Q: The target is a head-tail connector protein from Priestia megaterium, or possibly one domain of it, and the starting design is a 90-residue minibinder.

Target sequence: MIVSLEQIKQYLRVELDYFDEDYFLESLILMSEEYIFNATGLKFNDNAPEIAKHVVRLLVSHWYENREIVSSQLSNKVDFTVNALLFQLKNCYFPPESGEITP

Starting binder: SRFMDEIASYAEILQARLDQMREVIAQKGRVSKEIQIEALEQIKGIAKMVLDYMDSEPVEEKDKKMYEEIKKLVKKQLKDAEELIKELKQ

This is the structural model for those sequences.
Amino acid sequence: MIVSLEQIKQYLRVELDYFDEDYFLESLILMSEEYIFNATGLKFNDNAPEIAKHVVRLLVSHWYENREIVSSQLSNKVDFTVNALLFQLKNCYFPPESGEITP
Amino acid sequence: SRFMDEIASYAEILQARLDQMREVIAQKGRVSKEIQIEALEQIKGIAKMVLDYMDSEPVEEKDKKMYEEIKKLVKKQLKDAEELIKELKQ
Repeated sequence: MIVSLEQIKQYLRVELDYFDEDYFLESLILMSEEYIFNATGLKFNDNAPEIAKHVVRLLVSHWYENREIVSSQLSNKVDFTVNALLFQLKNCYFPPESGEITP
Repeated sequence: SRFMDEIASYAEILQARLDQMREVIAQKGRVSKEIQIEALEQIKGIAKMVLDYMDSEPVEEKDKKMYEEIKKLVKKQLKDAEELIKELKQ
């Protein structure tokens, strides 16, 4: 996962020992990873760049705070910021090619 | 408060984006000037939206010092983005 469950709980101010929402929070993290992949074609793990971790934080926070709303529509502020970060991730980030990695 | 956590988070994001863009600009030829300007315009837009959001909410007295520090920081981030855009357009 791009961010740990502990990191998301700390950001959301959810108690670390409150486990009742763990599955839900993990599903939101995975959804944010799919969102990033659909927008950029990039997949990450725990070594993800800071910009990708910020996208996850914004999306998960939005969905968690708005979990009772039927629409998945982002607020104007969140939508603008997420799209800006995804543009920069796609166009200003150059991950190493797997075929170019040498020991 | 949630409000204070949110504006601090946006200020962190803004600073990280400015720092990265300074590095991108320094690596001449890797990212086109057009893309660099677009990314900086986006950073500028985020900063403006954060300032508008901060002005739209009341602040509790206990938070007033940190609120003013964050506001000062975001105003500087907006100015820094504007200056970088001007330098790129010369």

Where is the site?

A: It is a mostly helical surface. The binder's first helix lies along target Ile51, His54, Leu58 and Leu85, its second along Phe80, Ala84, Phe87 and Gln88, and the connecting loop meets Cys92 and Phe94. Binder Asp5, Glu6 and Glu12 form salt bridges with target Arg13, Lys77 and Arg57, respectively. All structures and binding effects here are computed, not measured.

Q: With that as the parent sequence, what do R30K and I35V do?

A: The modelled interface is essentially unchanged. In the binder's loop, Lys30 rests against target Phe94 as arginine does, and the smaller Val35 still reaches target Phe87. The parent sequence stays.

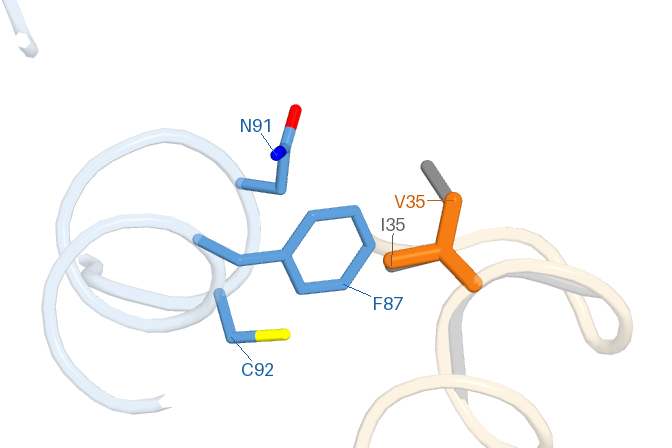
I35V beside target Phe87, Asn91 and Cys92, with the old side chain gray, the new one orange and target residues blue. The close-ups each come from a single predicted structure, whose polar contacts are dashed; a bond that most other predictions lack is treated as absent in the text.

Q: What about S9K, A16M and Q42H?

A: This design is a far poorer predicted binder, with no reliable placement on the target. In the parent sequence, Ser9 hydrogen-bonds to target Arg57, Ala16 grazes His54, and Gln42 hydrogen-bonds to Gln88. Lysine near Arg57 might be repelled, but no mutation can be singled out.

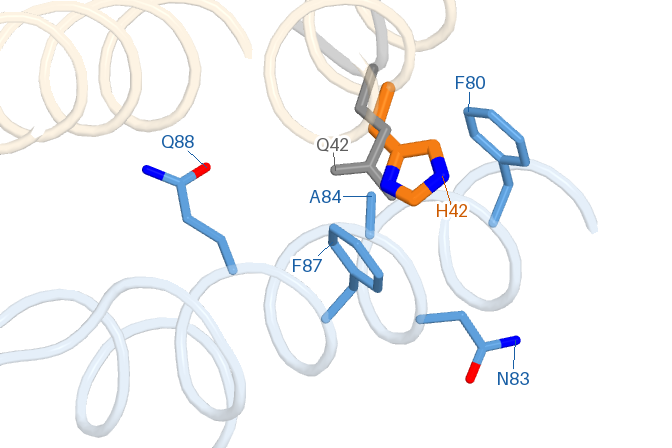
Q42H with target Phe80, Ala84, Phe87 and Gln88.

Q: How do Q27K, E38I and A39V fare?

A: The modelled interface deteriorates. Binder position 27 makes no lasting contact either way, and Ile38 keeps glutamate's contact with target Phe87. Val39 touches target Phe87 and Gln88 but lacks alanine's backbone hydrogen bond to Gln88. Binder Glu6 and Ser9 also lose their polar links to Lys77 and Arg57, suggesting a shifted fit.

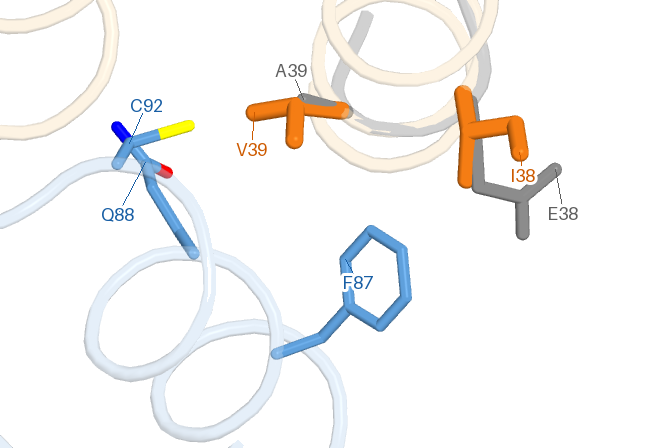
A39V and E38I near target Phe87, Gln88 and Cys92.

Q: And Q42E alone, in the second helix?

A: It is computed to be unfavorable. Glu42 still lies against target Ala84 and Phe87, but the hydrogen bond to Gln88 disappears, perhaps because glutamate cannot donate one as glutamine can. Farther away, binder Glu6 loses its salt bridge and sits near the like-charged target Glu65.

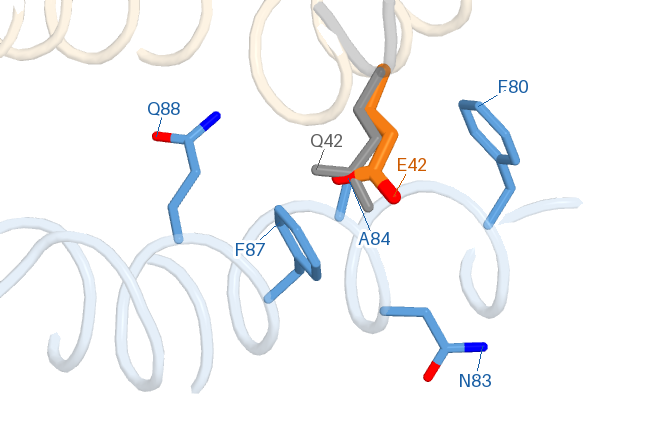
Q42E among target Ala84, Phe87 and Gln88.

Q: What happens with Y10L and Y53W?

A: The result is a poorer predicted binder. Binder Tyr10 spans target Leu58, Lys77 and Thr81, whereas leucine only brushes Thr81. Trp53 keeps tyrosine's contact with Lys77. Lost ring packing at position 10 is a plausible cause, though untested alone, and the salt bridges from binder Glu6 and Glu12 also go.

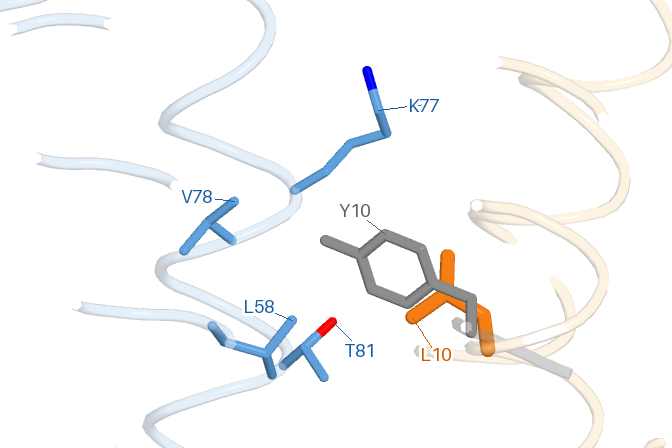
Y10L facing target Leu58, Lys77 and Thr81.

Q: What does A39R do?

A: The modelled interface deteriorates sharply, and no dependable binding position emerges. Binder Ala39 sits against target Gln88, with its backbone hydrogen-bonded to that residue. A long, charged side chain may not fit this parent sequence's arrangement.

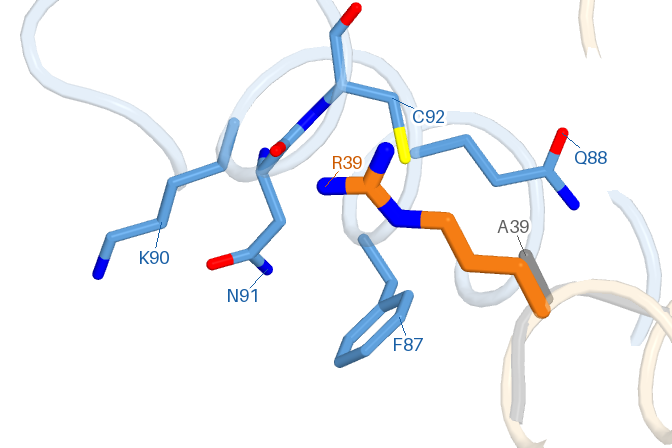
A39R laid onto the earlier design's pose, near target Phe87, Gln88 and Asn91.

Q: How about S9D, A16L and V31K?

A: Together they are computed to be strongly unfavorable, leaving the binder's position uncertain. Lysine replaces the loop valine that nestles against target Cys92 and Phe94, and a charge could suit that nonpolar patch badly. Changes to binder Ser9, near target Arg57, and Ala16, near His54, may also matter.

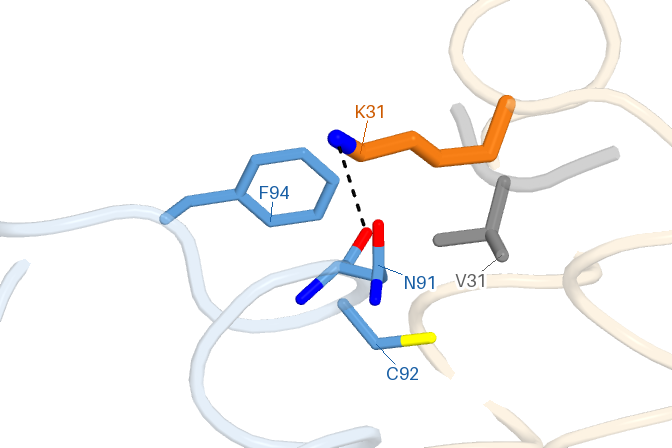
V31K beside target Asn91, Cys92 and Phe94.

Q: And R2Y, E12K and I35F?

A: This is a much poorer predicted binder, without a credible docked arrangement. Binder Arg2 only skims target Glu65, but E12K reverses the charge of Arg57's partner, and I35F adds bulk against target Phe87. Repulsion or crowding could be responsible.

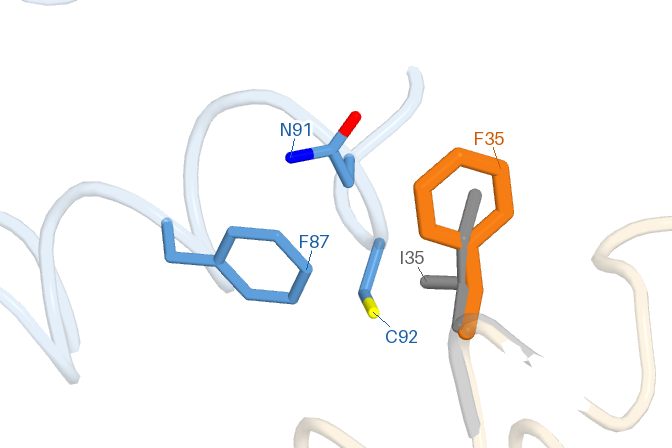
I35F laid onto the earlier design's pose, beside target Phe87, Asn91 and Cys92.

Q: What comes of I13V, in the first helix?

A: The modelled interface deteriorates. Valine, one carbon smaller, keeps target His54 and Leu85 but no longer reaches Leu58. Binder Ser9 and Glu12 also lose their links to Arg57, and Ala39 its hydrogen bond to Gln88, so the cost may come from those wider changes.

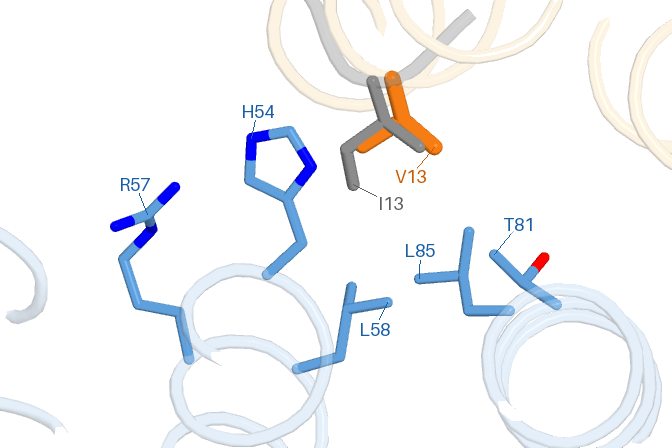
I13V with target His54, Arg57, Leu58 and Leu85.

Q: What about Y10D, A16Y and Q42Y?

A: The combination is computed to be unfavorable. Binder Tyr16 gains contact with target Glu50 and Ile51, and Tyr42 adds Phe80 while giving up the hydrogen bond to Gln88. Asp10 abandons the tyrosine's packing and merely grazes target His54, and binder Glu6 and Glu12 lose their salt bridges. The losses apparently outweigh the gains, and the starting design remains the parent sequence.

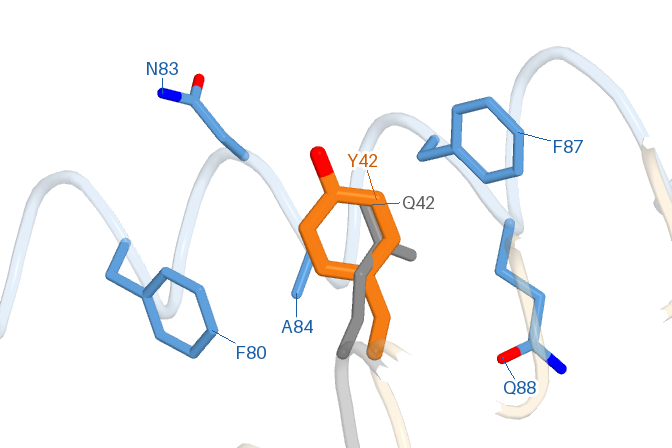
Q42Y among target Phe80, Ala84, Phe87 and Gln88.

Q: What does R17M do, in the first helix?

A: The modelled interface improves. Arg17 lies against target Ile51 and Leu85, while Met17 settles against Ala84, Leu85 and Gln88, with a backbone hydrogen bond to Gln88. A flexible, uncharged side chain probably suits this largely nonpolar patch better. Binder Gln20 and Met21 gain contacts with Gln88 too, although the links to Arg57 and Tyr10's contact with Leu58 are lost. This becomes the parent sequence.

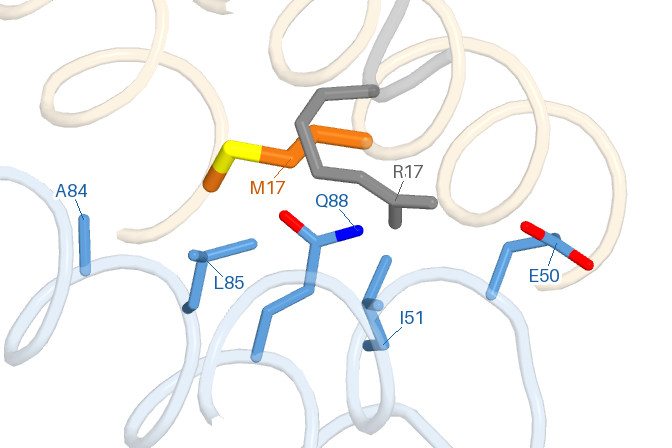
R17M with target Ile51, Ala84, Leu85 and Gln88.

Q: What do D5S and A16V add to that?

A: They are computed to be about neutral. Binder Ser5 replaces the salt bridge to target Arg13 with a hydrogen bond, and Val16 presses against Glu50, which alanine hardly reaches. Neither is carried forward.

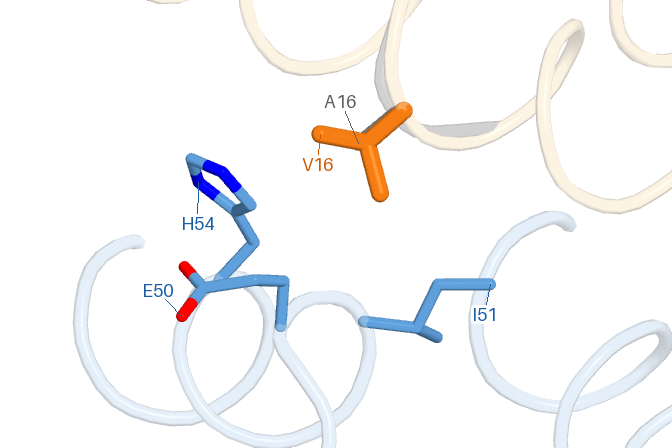
A16V near target Glu50, Ile51 and His54.

Q: How do Q20F and Q42E fare?

A: They give a better predicted binder. Phe20, in the first helix, gives up glutamine's hydrogen bonds to target Gln88 and the Cys92 backbone, but fits against Ile51, Gln88, Cys92 and Tyr93. That mostly hydrophobic pocket plausibly favors a ring, though the mutations are not separated here. Glu42 keeps target Ala84 and Phe87, and this parent's Gln42 already lacks the Gln88 hydrogen bond, which may be why glutamate is now tolerated. Both enter the parent sequence.

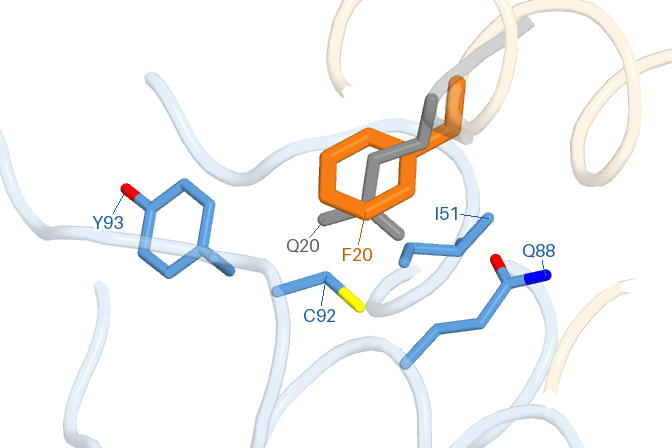
Q20F amid target Ile51, Gln88, Cys92 and Tyr93.

Q: What does I13V do in this background?

A: The modelled interface holds about level. Valine keeps target His54 and Leu85 and loses Leu58 and Thr81. This parent sequence has no Arg57 links left to lose, which could explain the milder outcome. Binder Ile13 stays.

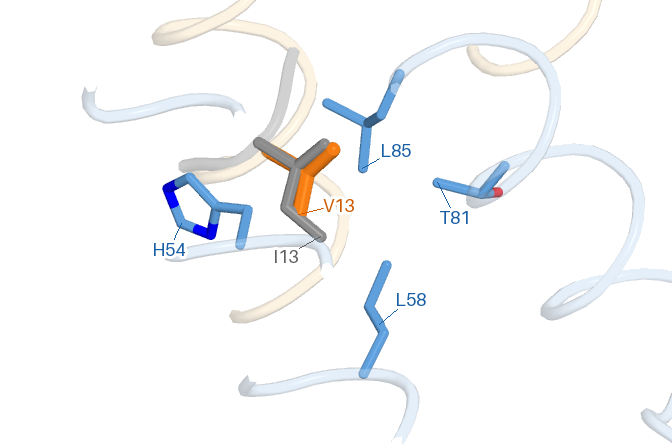
I13V facing target His54, Leu58, Thr81 and Leu85.

Q: And F20Y with R30K?

A: The pair is computed to be unfavorable. Binder Tyr20 gains a hydrogen bond to the target's Cys92 backbone but loses contact with Gln88, while Lys30 still meets Phe94. Since R30K appeared earlier in a neutral design, the added hydroxyl is the likelier cause, perhaps by displacing the ring. The parent sequence keeps Phe20 and Arg30.

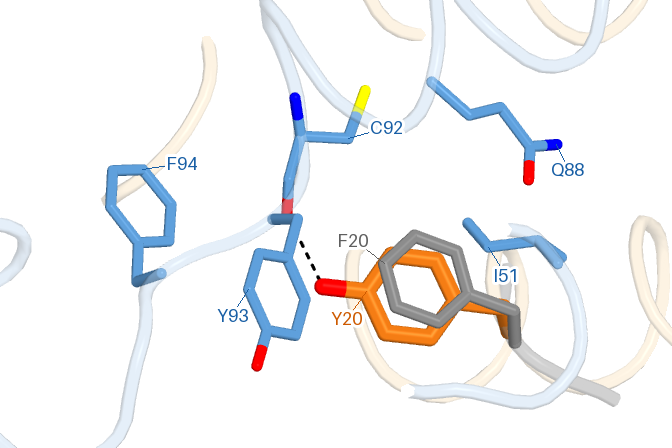
F20Y with target Ile51, Gln88, Cys92 and Tyr93.

Q: What about A39R, I43T and I46V, all in the second helix?

A: The modelled interface improves, and all three are kept. Arg39 lies along target Phe87 and Gln88, where this parent's alanine meets only Phe87. Thr43 hydrogen-bonds to Gln88, which isoleucine scarcely touches, and Val46 preserves contact with Phe80 and Thr81. Binder Ile35 and Glu38 leave Phe87, and Glu42 leaves Ala84. Given the earlier result for A39R, the smaller neighbors or the reworked first helix may make room for arginine, but no single mutation can take the credit.

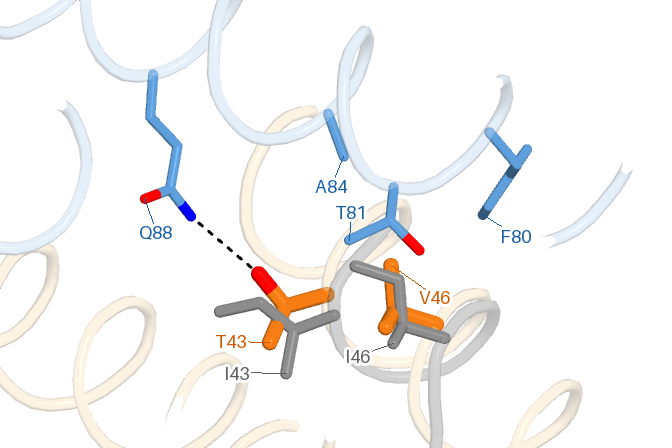
I46V and I43T beside target Phe80, Thr81, Ala84 and Gln88.

Q: Which design is best overall?

A: That last one, carrying R17M, Q20F, A39R, Q42E, I43T and I46V. It is a far better predicted binder than the start, with a confidently modelled interface.

Final binder: SRFMDEIASYAEILQAMLDFMREVIAQKGRVSKEIQIERLEETKGVAKMVLDYMDSEPVEEKDKKMYEEIKKLVKKQLKDAEELIKELKQ

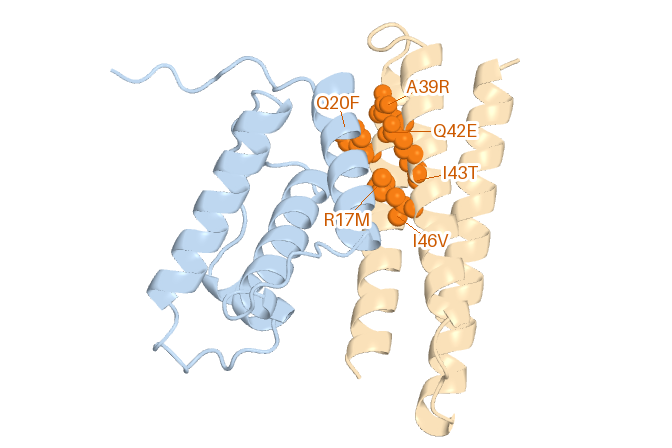
The final complex, with the target pale blue, the binder pale orange and side chains that differ from the start as orange spheres.

Q: What does this target want from a binder?

A: The predictions favor a largely nonpolar first helix: binder Tyr10 against target Lys77 and Thr81, isoleucine at 13 against His54, Leu58 and Leu85, methionine at 17 against Ala84 and Leu85, and phenylalanine at 20 between Ile51 and Tyr93. Binder Val24 and Val31 cover target Cys92, and Val31 and Arg30 meet Phe94. On the second helix, Val46, Met49 and Tyr53 cover the target's Lys77, Phe80 and Thr81 patch.

Target Gln88 is a hub, surrounded by binder Met17, Phe20, Met21 and Arg39 and hydrogen-bonded to Thr43. At the edge, binder Asp5 pairs with target Arg13 and Ser9 with Tyr11, while the Arg57 links appear dispensable.

Judging from designs with several mutations, the predictions discourage removing the ring at binder position 10, adding a hydroxyl to Phe20, or charging position 31. Arg39, Glu42 and Val13 are unfavorable in the starting design yet accommodated later, so each should be judged in the sequence that will carry it.